# Shaping a minibinder against a PilZ domain

A tyrosine on a loop marks the site studied here, on a PilZ domain-containing protein from Hyphomicrobiales. The binder is a helical minibinder of 63 residues. Every structure and binding effect described here comes from prediction, and none has been measured.

Target sequence: MARVKPPQERRREERQRTRLRSGKIVNLDGRFVVECQFIDIAPHGAKIRVREALYMPERFWLFDDHYARALLARLAWRKGREFGVEFIIDPTVIPLDEERLAHLAGKYYSL

Starting binder: SRLEEDIEFLIKSYAYLARRAIRKMRERGGSTPEEEREVALRKARALQAAIRRLERRDAEAQQ

Modelled complex:
Amino acid sequence: MARVKPPQERRREERQRTRLRSGKIVNLDGRFVVECQFIDIAPHGAKIRVREALYMPERFWLFDDHYARALLARLAWRKGREFGVEFIIDPTVIPLDEERLAHLAGKYYSL
Amino acid sequence: SRLEEDIEFLIKSYAYLARRAIRKMRERGGSTPEEEREVALRKARALQAAIRRLERRDAEAQQ
């Protein structure tokens, strides 16, 4: 007989589904840096894995391909190619405009 | 449904971002209720735009 999953397991399944989502690290000026994958995502932040061991800026746009949106983020911690990031608000940072967002949404840098 | 789950997550995400933005405004030296309302409205508009993008993608996938 099928078991009813507890709420905690449902939340874990939700997080696991996000681990397969692609994303993009973008400089504050709008330039692409590197592709990443979301290991986990929550309203306040994310855990990501970058494709290559490259220099990561302290603050950047994290573009979420699934939602086609960019969130301002800061690097909270790193371990190898895995990074913990926190979503932040900074009114002095100029948001990416719609043309740039549309361009990012249509690009597949790893193809 | 998957679309409903995605919309629910987006609602939680933008609610968090709005609360964080207002908290930061208050920490910098206060803000007026009108300024705080405007920040919340901007986040609500961003949420609406994100939901519309999801709905368009979902409709296209059904063709």

That tyrosine is the target's Y67. From the binder's first helix, D6, F9 and L10 rest against it, while S13 hydrogen-bonds to target R69, Y16 meets target P43 and H44, and R20 forms a salt bridge with target E86. From the second helix, R53 and R57 hydrogen-bond to the target's backbone.

Every swap is in the binder, and each variant is compared with the parent sequence, the best design up to that point.

## 1. Y16W, L41R and K43F

Q: Is predicted binding worse or better with Y16W, L41R and K43F?

A: Better. On the first helix, W16 keeps the tyrosine's contacts with target P43 and H44, and its larger ring also reaches F87. On the second, F43 settles against target I89, which the lysine only grazed, while position 41 stays clear of the target. Binder L17 gains contact with target L71, and binder R20 loses I88. Extra nonpolar contact plausibly explains the gain, though no swap is isolated. This variant becomes the parent sequence.

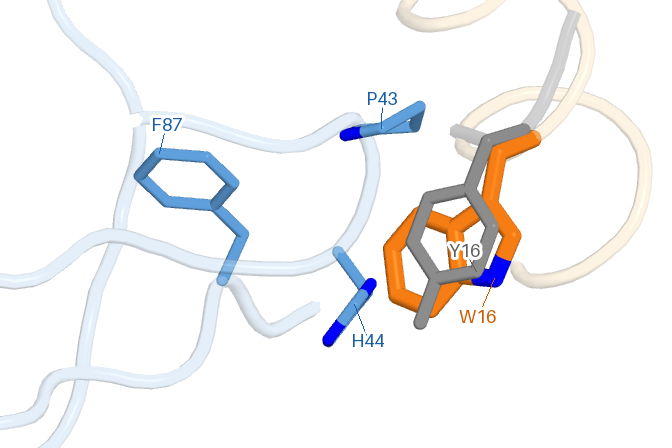
Y16W beside target P43, H44 and F87, with the old side chain gray, the new one orange and target residues blue. Dashes in these pictures mark polar contacts in a single prediction; the description keeps to bonds found in a majority of the models.

## 2. E38K, R42V and A50D

Q: How does computed binding shift, if at all, with E38K, R42V and A50D?

A: It shifts downward. All three sit on the second helix. Positions 38 and 42 make no lasting contact before or after, and D50 only just reaches target R69. Binder R20 gains a hydrogen bond to the backbone of target F87, but binder F9 loses target I41 and A42, which may be the greater cost. The parent sequence stays.

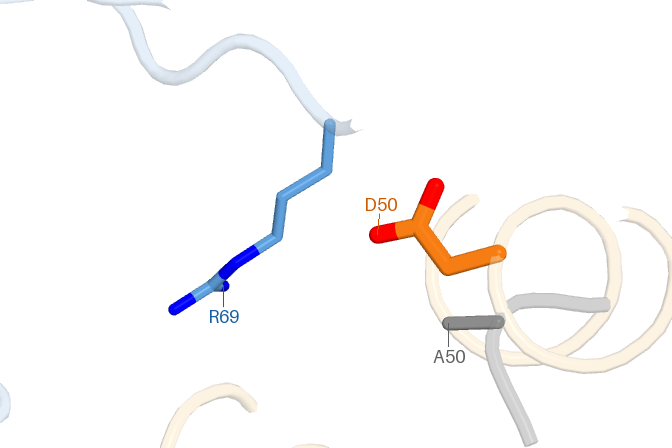
A50D with target R69.

## 3. Y14H, K24R and L54V

Q: Tighter or looser predicted binding after Y14H, K24R and L54V?

A: Much looser, and the binder can no longer be placed reliably. In the parent, Y14 and K24 only brush target R69 and I89, whereas L54, on the second helix, leans on target Y67. A shorter valine may leave that ring less covered, but any of the swaps could contribute. None is kept.

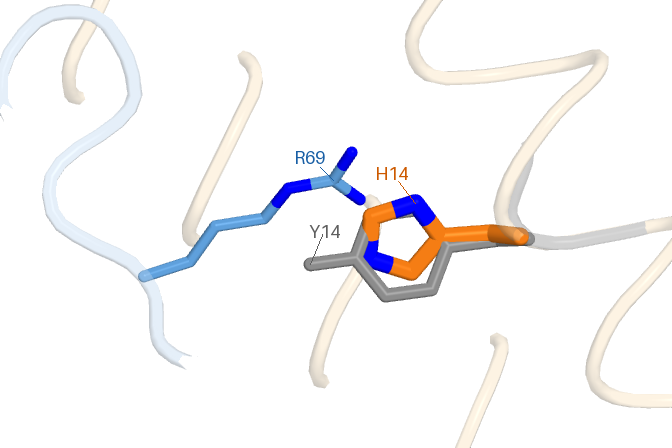
Y14H near target R69, with the variant laid onto the earlier design's pose.

## 4. F9M, A21V and R28N

Q: Do F9M, A21V and R28N reduce the binder's predicted affinity?

A: Yes, it seems to fall sharply, with no dependable pose. The parent's F9 nestles among target I41, A42, P43 and Y67, and flexible methionine may fill that space less well than a flat ring. Further along the first helix, A21 touches target I89 and R28 skims P91, so those swaps may matter too. The parent sequence stands.

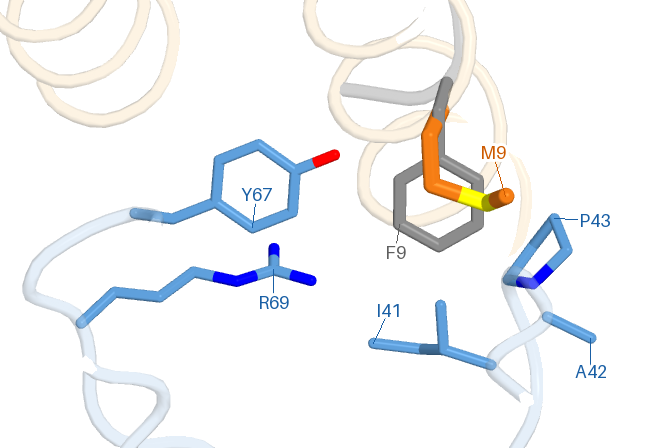
F9M among target I41, A42, P43, Y67 and R69, with the variant laid onto the earlier design's pose.

## 5. A21V and F43Q

Q: Is modelled binding worse or better with A21V and F43Q?

A: Neither; it is about the same, but the binder sits differently. A21 and F43 both lay against target I89. Now V21 grazes target R100, and polar Q43 finds no regular partner. The similar result therefore says little about whether the original pose tolerates these swaps, and neither is carried forward.

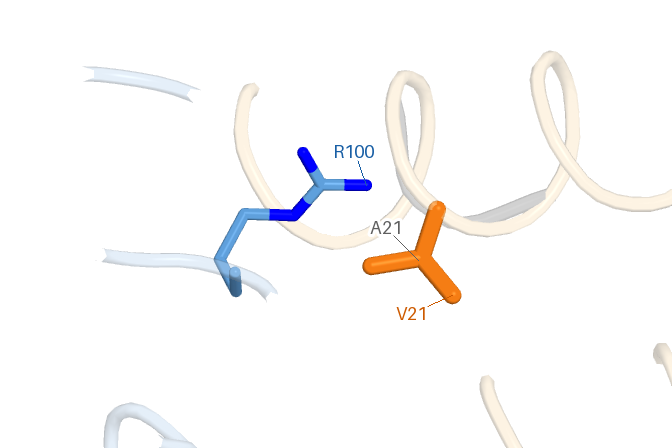
A21V near target R100, with the old binder laid onto the new pose.

## 6. Y14F, W16F and K24A

Q: Which way does predicted binding move, if at all, with Y14F, W16F and K24A?

A: It hardly moves, though the pose changes again. Position 14 trades a faint touch on target R69 for contact with I89. Position 16 leaves target P43, H44 and F87 for W61, and A24 loses the lysine's slight contact with I89. New nonpolar contacts may offset the old ones. The parent sequence is retained.

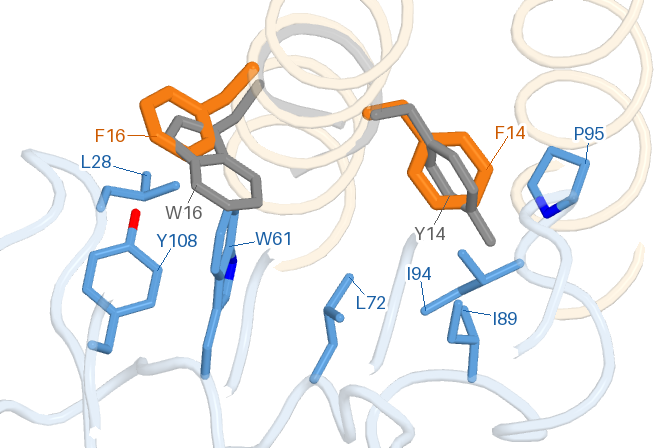
W16F and Y14F with target residues including W61 and I89, the old binder laid onto the new pose.

## 7. F9W, K12I and R57F

Q: Is binding expected to be tighter or looser after F9W, K12I and R57F?

A: Far looser, with no trustworthy placement. Tryptophan may be too bulky for the space F9 occupies beside target Y67. On the second helix, R57 hydrogen-bonds to target H66, including its backbone, which a phenylalanine side chain cannot do. K12 had only light contact with target P43. The swaps are dropped.

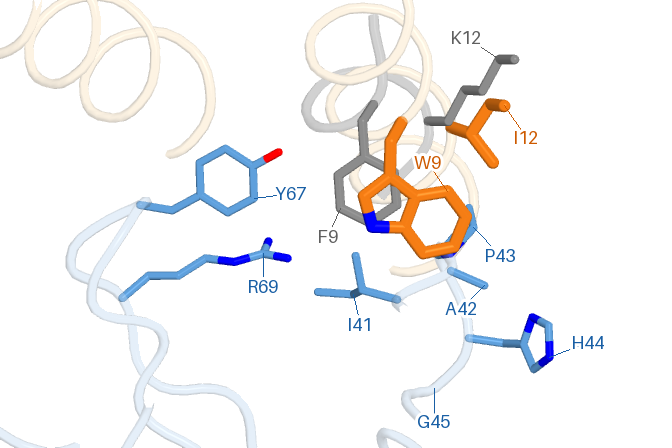
F9W and K12I near target residues including P43 and Y67, with the variant laid onto the earlier design's pose.

## 8. R2S, F9L and R57Y

Q: Do R2S, F9L and R57Y lower the computed affinity?

A: Yes, it appears to drop steeply, and the pose is uncertain. Serine removes a positive charge that lay near target R21, which ought to help. However, leucine lacks the ring that F9 sets against target Y67, and tyrosine is unlikely to reproduce the hydrogen bonds from R57 to target H66. The parent sequence remains.

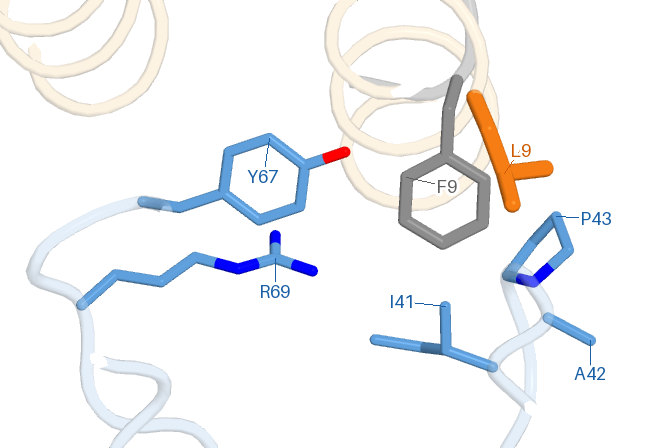
F9L among target I41, A42, P43, Y67 and R69, with the variant laid onto the earlier design's pose.

## 9. L10W, S13F and R28L

Q: Is predicted binding worse or better with L10W, S13F and R28L?

A: Much worse, and no convincing complex emerges. In the parent, L10 lies against target Y67 and little S13 hydrogen-bonds to target R69. Large rings at both positions probably crowd this face of the helix, and phenylalanine cannot make the serine's bond. R28 was marginal, just reaching target P91. Nothing is adopted.

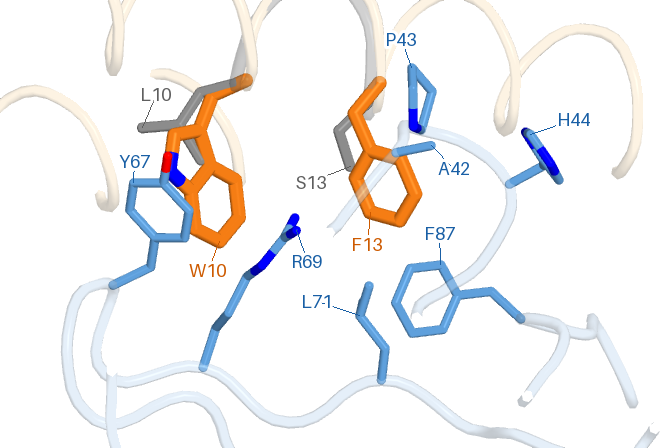
L10W and S13F near target residues including Y67 and R69, with the variant laid onto the earlier design's pose.

## 10. F9Y and S13F

Q: What shift in modelled binding, if any, comes with F9Y and S13F?

A: A large downward one, leaving the pose in doubt. Tyrosine keeps the ring of F9 but brings a hydroxyl to a largely nonpolar spot by target I41, A42 and P43. Since S13F again removes the group that bonds to target R69, the hydroxyl cannot be judged separately. The parent sequence holds.

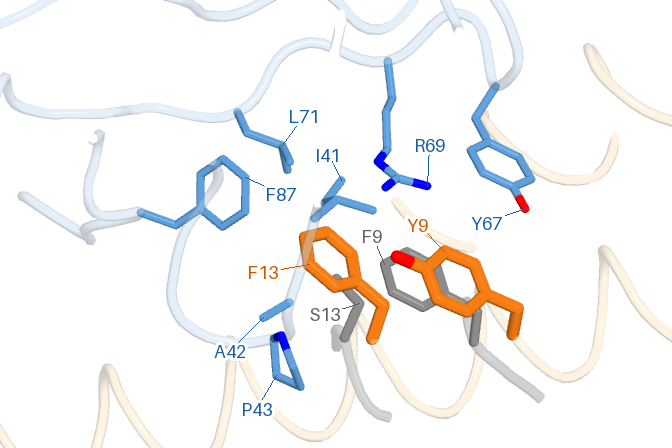
F9Y and S13F with target I41, A42, P43, Y67, R69, L71 and F87.

## 11. F9L, S13M and K24L

Q: Tighter or looser computed binding after F9L, S13M and K24L?

A: Looser by a wide margin, without a reliable pose. The binder gives up both its ring beside target Y67 and its hydroxyl beside target R69, and either loss could be responsible. Any effect of replacing K24, at the fringe near target I89, is hidden. The variant is set aside.

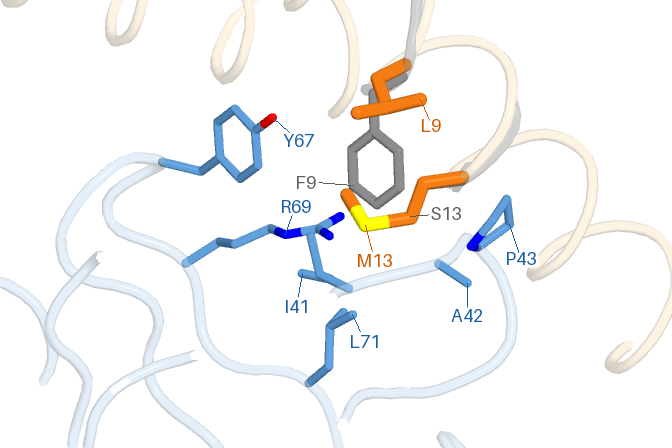
F9L and S13M near target residues including Y67 and R69, with the variant laid onto the earlier design's pose.

## 12. F9V and A21E

Q: Do F9V and A21E reduce the expected affinity?

A: Yes, it seems to decrease greatly, and the binder's position is unresolved. Valine is probably too short to span target I41, A42, P43 and Y67 as F9 does. Glutamate puts a charge where A21 met the nonpolar side chain of target I89. Neither swap is kept.

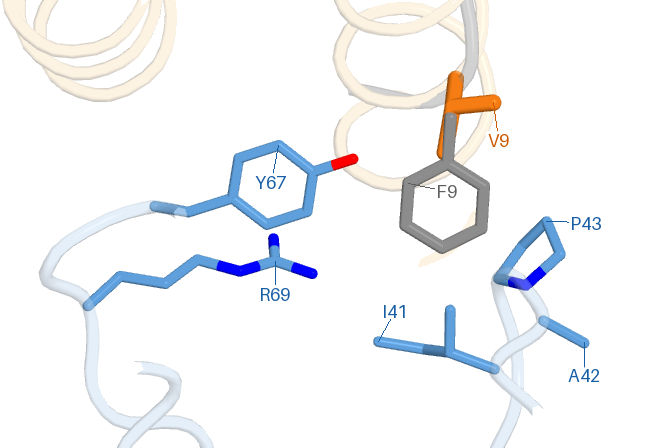
F9V among target I41, A42, P43, Y67 and R69, with the variant laid onto the earlier design's pose.

## 13. K12F and W16V

Q: Is modelled binding worse or better with K12F and W16V?

A: Far worse, with no credible placement. W16 spreads across target P43, H44 and F87, a surface that valine is unlikely to cover. A ring at position 12, where lysine brushed target P43, evidently does not compensate and may itself interfere. The parent sequence continues.

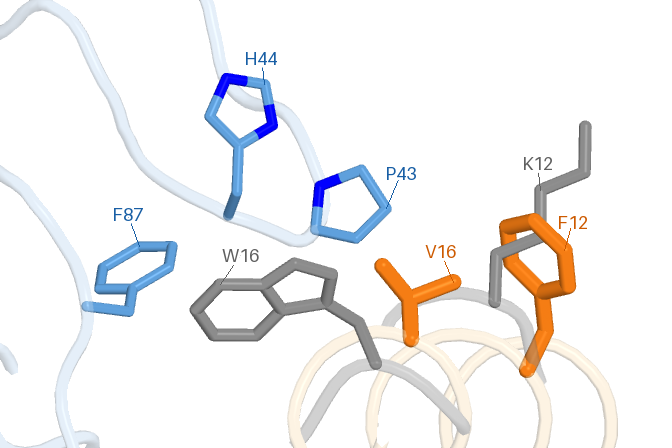
W16V and K12F with target P43, H44 and F87.

## 14. F9L and A21W

Q: How does predicted binding shift, if at all, with F9L and A21W?

A: It shifts far downward, and the pose cannot be trusted. Leucine again replaces the ring beside target Y67. Meanwhile, A21 already touches target I89 with just a methyl group, so tryptophan may not fit there. Both swaps are discarded.

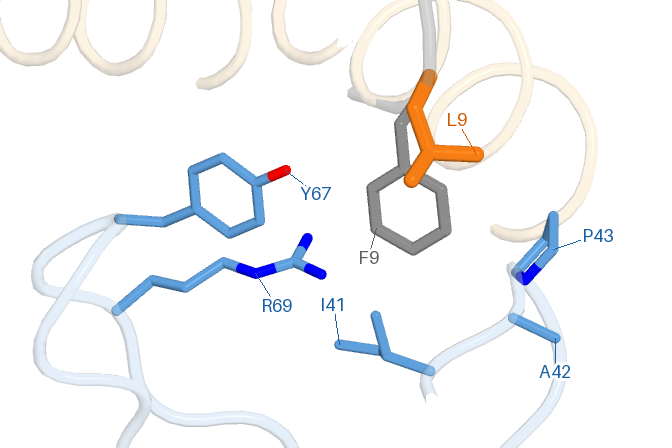
F9L among target I41, A42, P43, Y67 and R69, with the variant laid onto the earlier design's pose.

## 15. F9W, K12I and K24H

Q: Tighter or looser predicted binding after F9W, K12I and K24H?

A: Much looser, again without a settled pose. F9W and K12I recur from variant 7, now with R57 intact, so losing that arginine is not needed for such a drop. Both lysines only skim the target, at P43 and I89, which makes disruption of the snug F9 contact the likeliest cause. The parent sequence is unchanged.

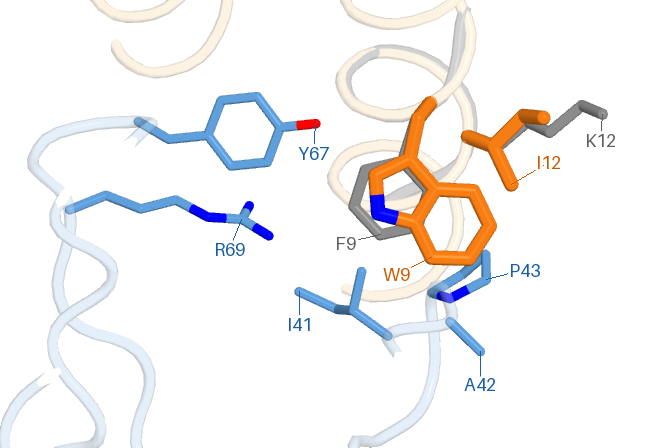
F9W and K12I near target I41, A42, P43, Y67 and R69, with the variant laid onto the earlier design's pose.

## 16. R20Q, E38K and R42V

Q: Do R20Q, E38K and R42V reduce the binder's computed affinity?

A: No, it seems to increase greatly. Position 20, on the first helix, exchanges its salt bridge with target E86 for a light touch on I89. Binder R53 loses its hydrogen bond to the backbone of target A68, and positions 38 and 42 remain off the interface. These contacts do not explain the gain. E38K and R42V also appeared in the poorer variant 2, which hints at R20Q without isolating it. All three enter the parent sequence.

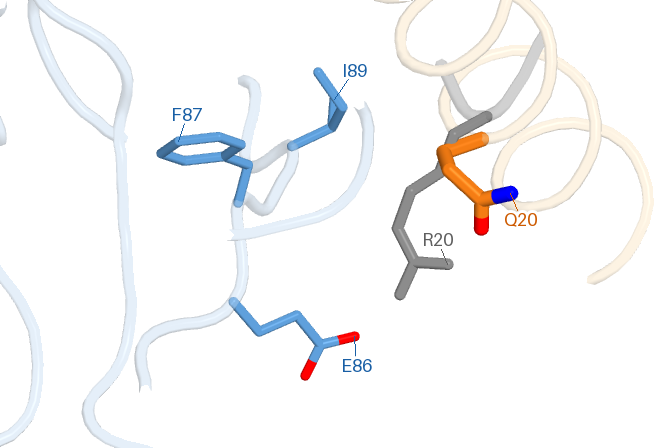
R20Q with target E86, F87 and I89.

## 17. S13E and K24I

Q: Is predicted binding worse or better with S13E and K24I?

A: Much worse, despite appealing new contacts. E13 replaces the serine's hydrogen bond to target R69 with a salt bridge and also touches P43 and L71, while I24 meets target I89 more fully than lysine did. However, binder D6 loses its hydrogen bond to target Y67. As with phenylalanine and methionine, position 13 may lack room for the larger side chain. The parent sequence stays.

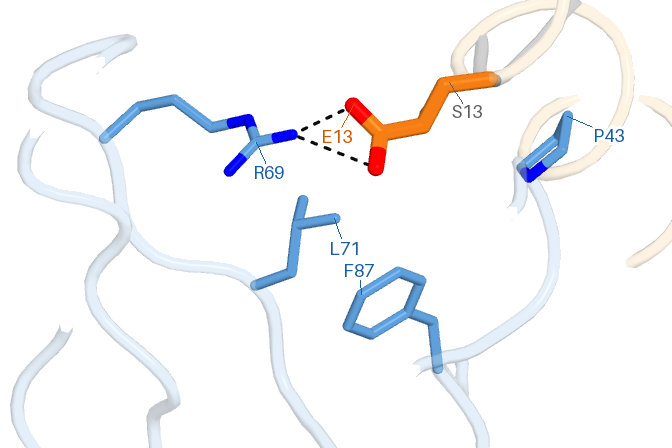
S13E with target P43, R69, L71 and F87.

## 18. K24L and A50D

Q: How does modelled binding shift, if at all, with K24L and A50D?

A: It shifts upward. Where lysine grazed target I89, L24 rests on P91, a good nonpolar match. D50 brings a negative charge near target R69, which alanine did not reach, though the contact is faint. Each swap appeared earlier in a poorer variant, so context seems to matter, and neither earns sole credit. Both are carried forward.

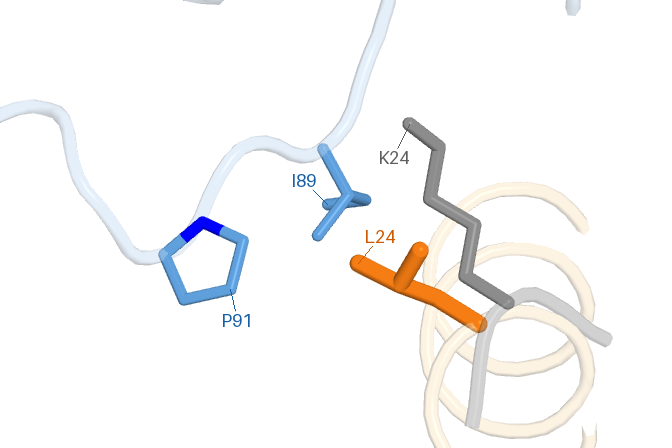
K24L with target I89 and P91.

## What this target wants from a binder

Variant 18 is the best design overall, predicted to bind far better than the starting binder and with a confidently modelled interface. It carries Y16W, R20Q, K24L, E38K, L41R, R42V, K43F and A50D.

Final binder: SRLEEDIEFLIKSYAWLARQAIRLMRERGGSTPEEERKVARVFARALQADIRRLERRDAEAQQ

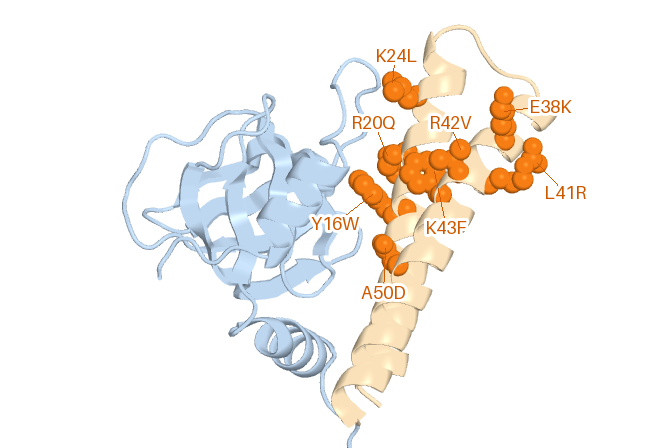
The whole final complex, with the target pale blue, the binder pale orange and side chains that differ from the start as orange spheres.

The predictions favor phenylalanine at binder position 9, against target I41, A42, P43 and Y67, with leucines at 10 and 54 also covering Y67. Every variant replacing F9 fares far worse, although each carries other swaps. They also favor a small serine at 13, bonded to target R69, and a broad tryptophan at 16, across target P43, H44 and F87.

Around target I89 and P91, the favored binder surface is nonpolar: L17, a small A21, L24 and F43. Polar groups complete the interface, with binder D6 and R57 hydrogen-bonding to target H66, D6 also to Y67, and binder E5 pairing with target R17.

The predictions argue against replacing F9, enlarging S13, shrinking W16 to valine or, less clearly, putting bulk or charge at 21 or an aromatic ring at 57. Nor do they reward salt bridges for their own sake: the variant that adds one at binder position 13 fares much worse, and the favored design has a neutral glutamine at 20 in place of one.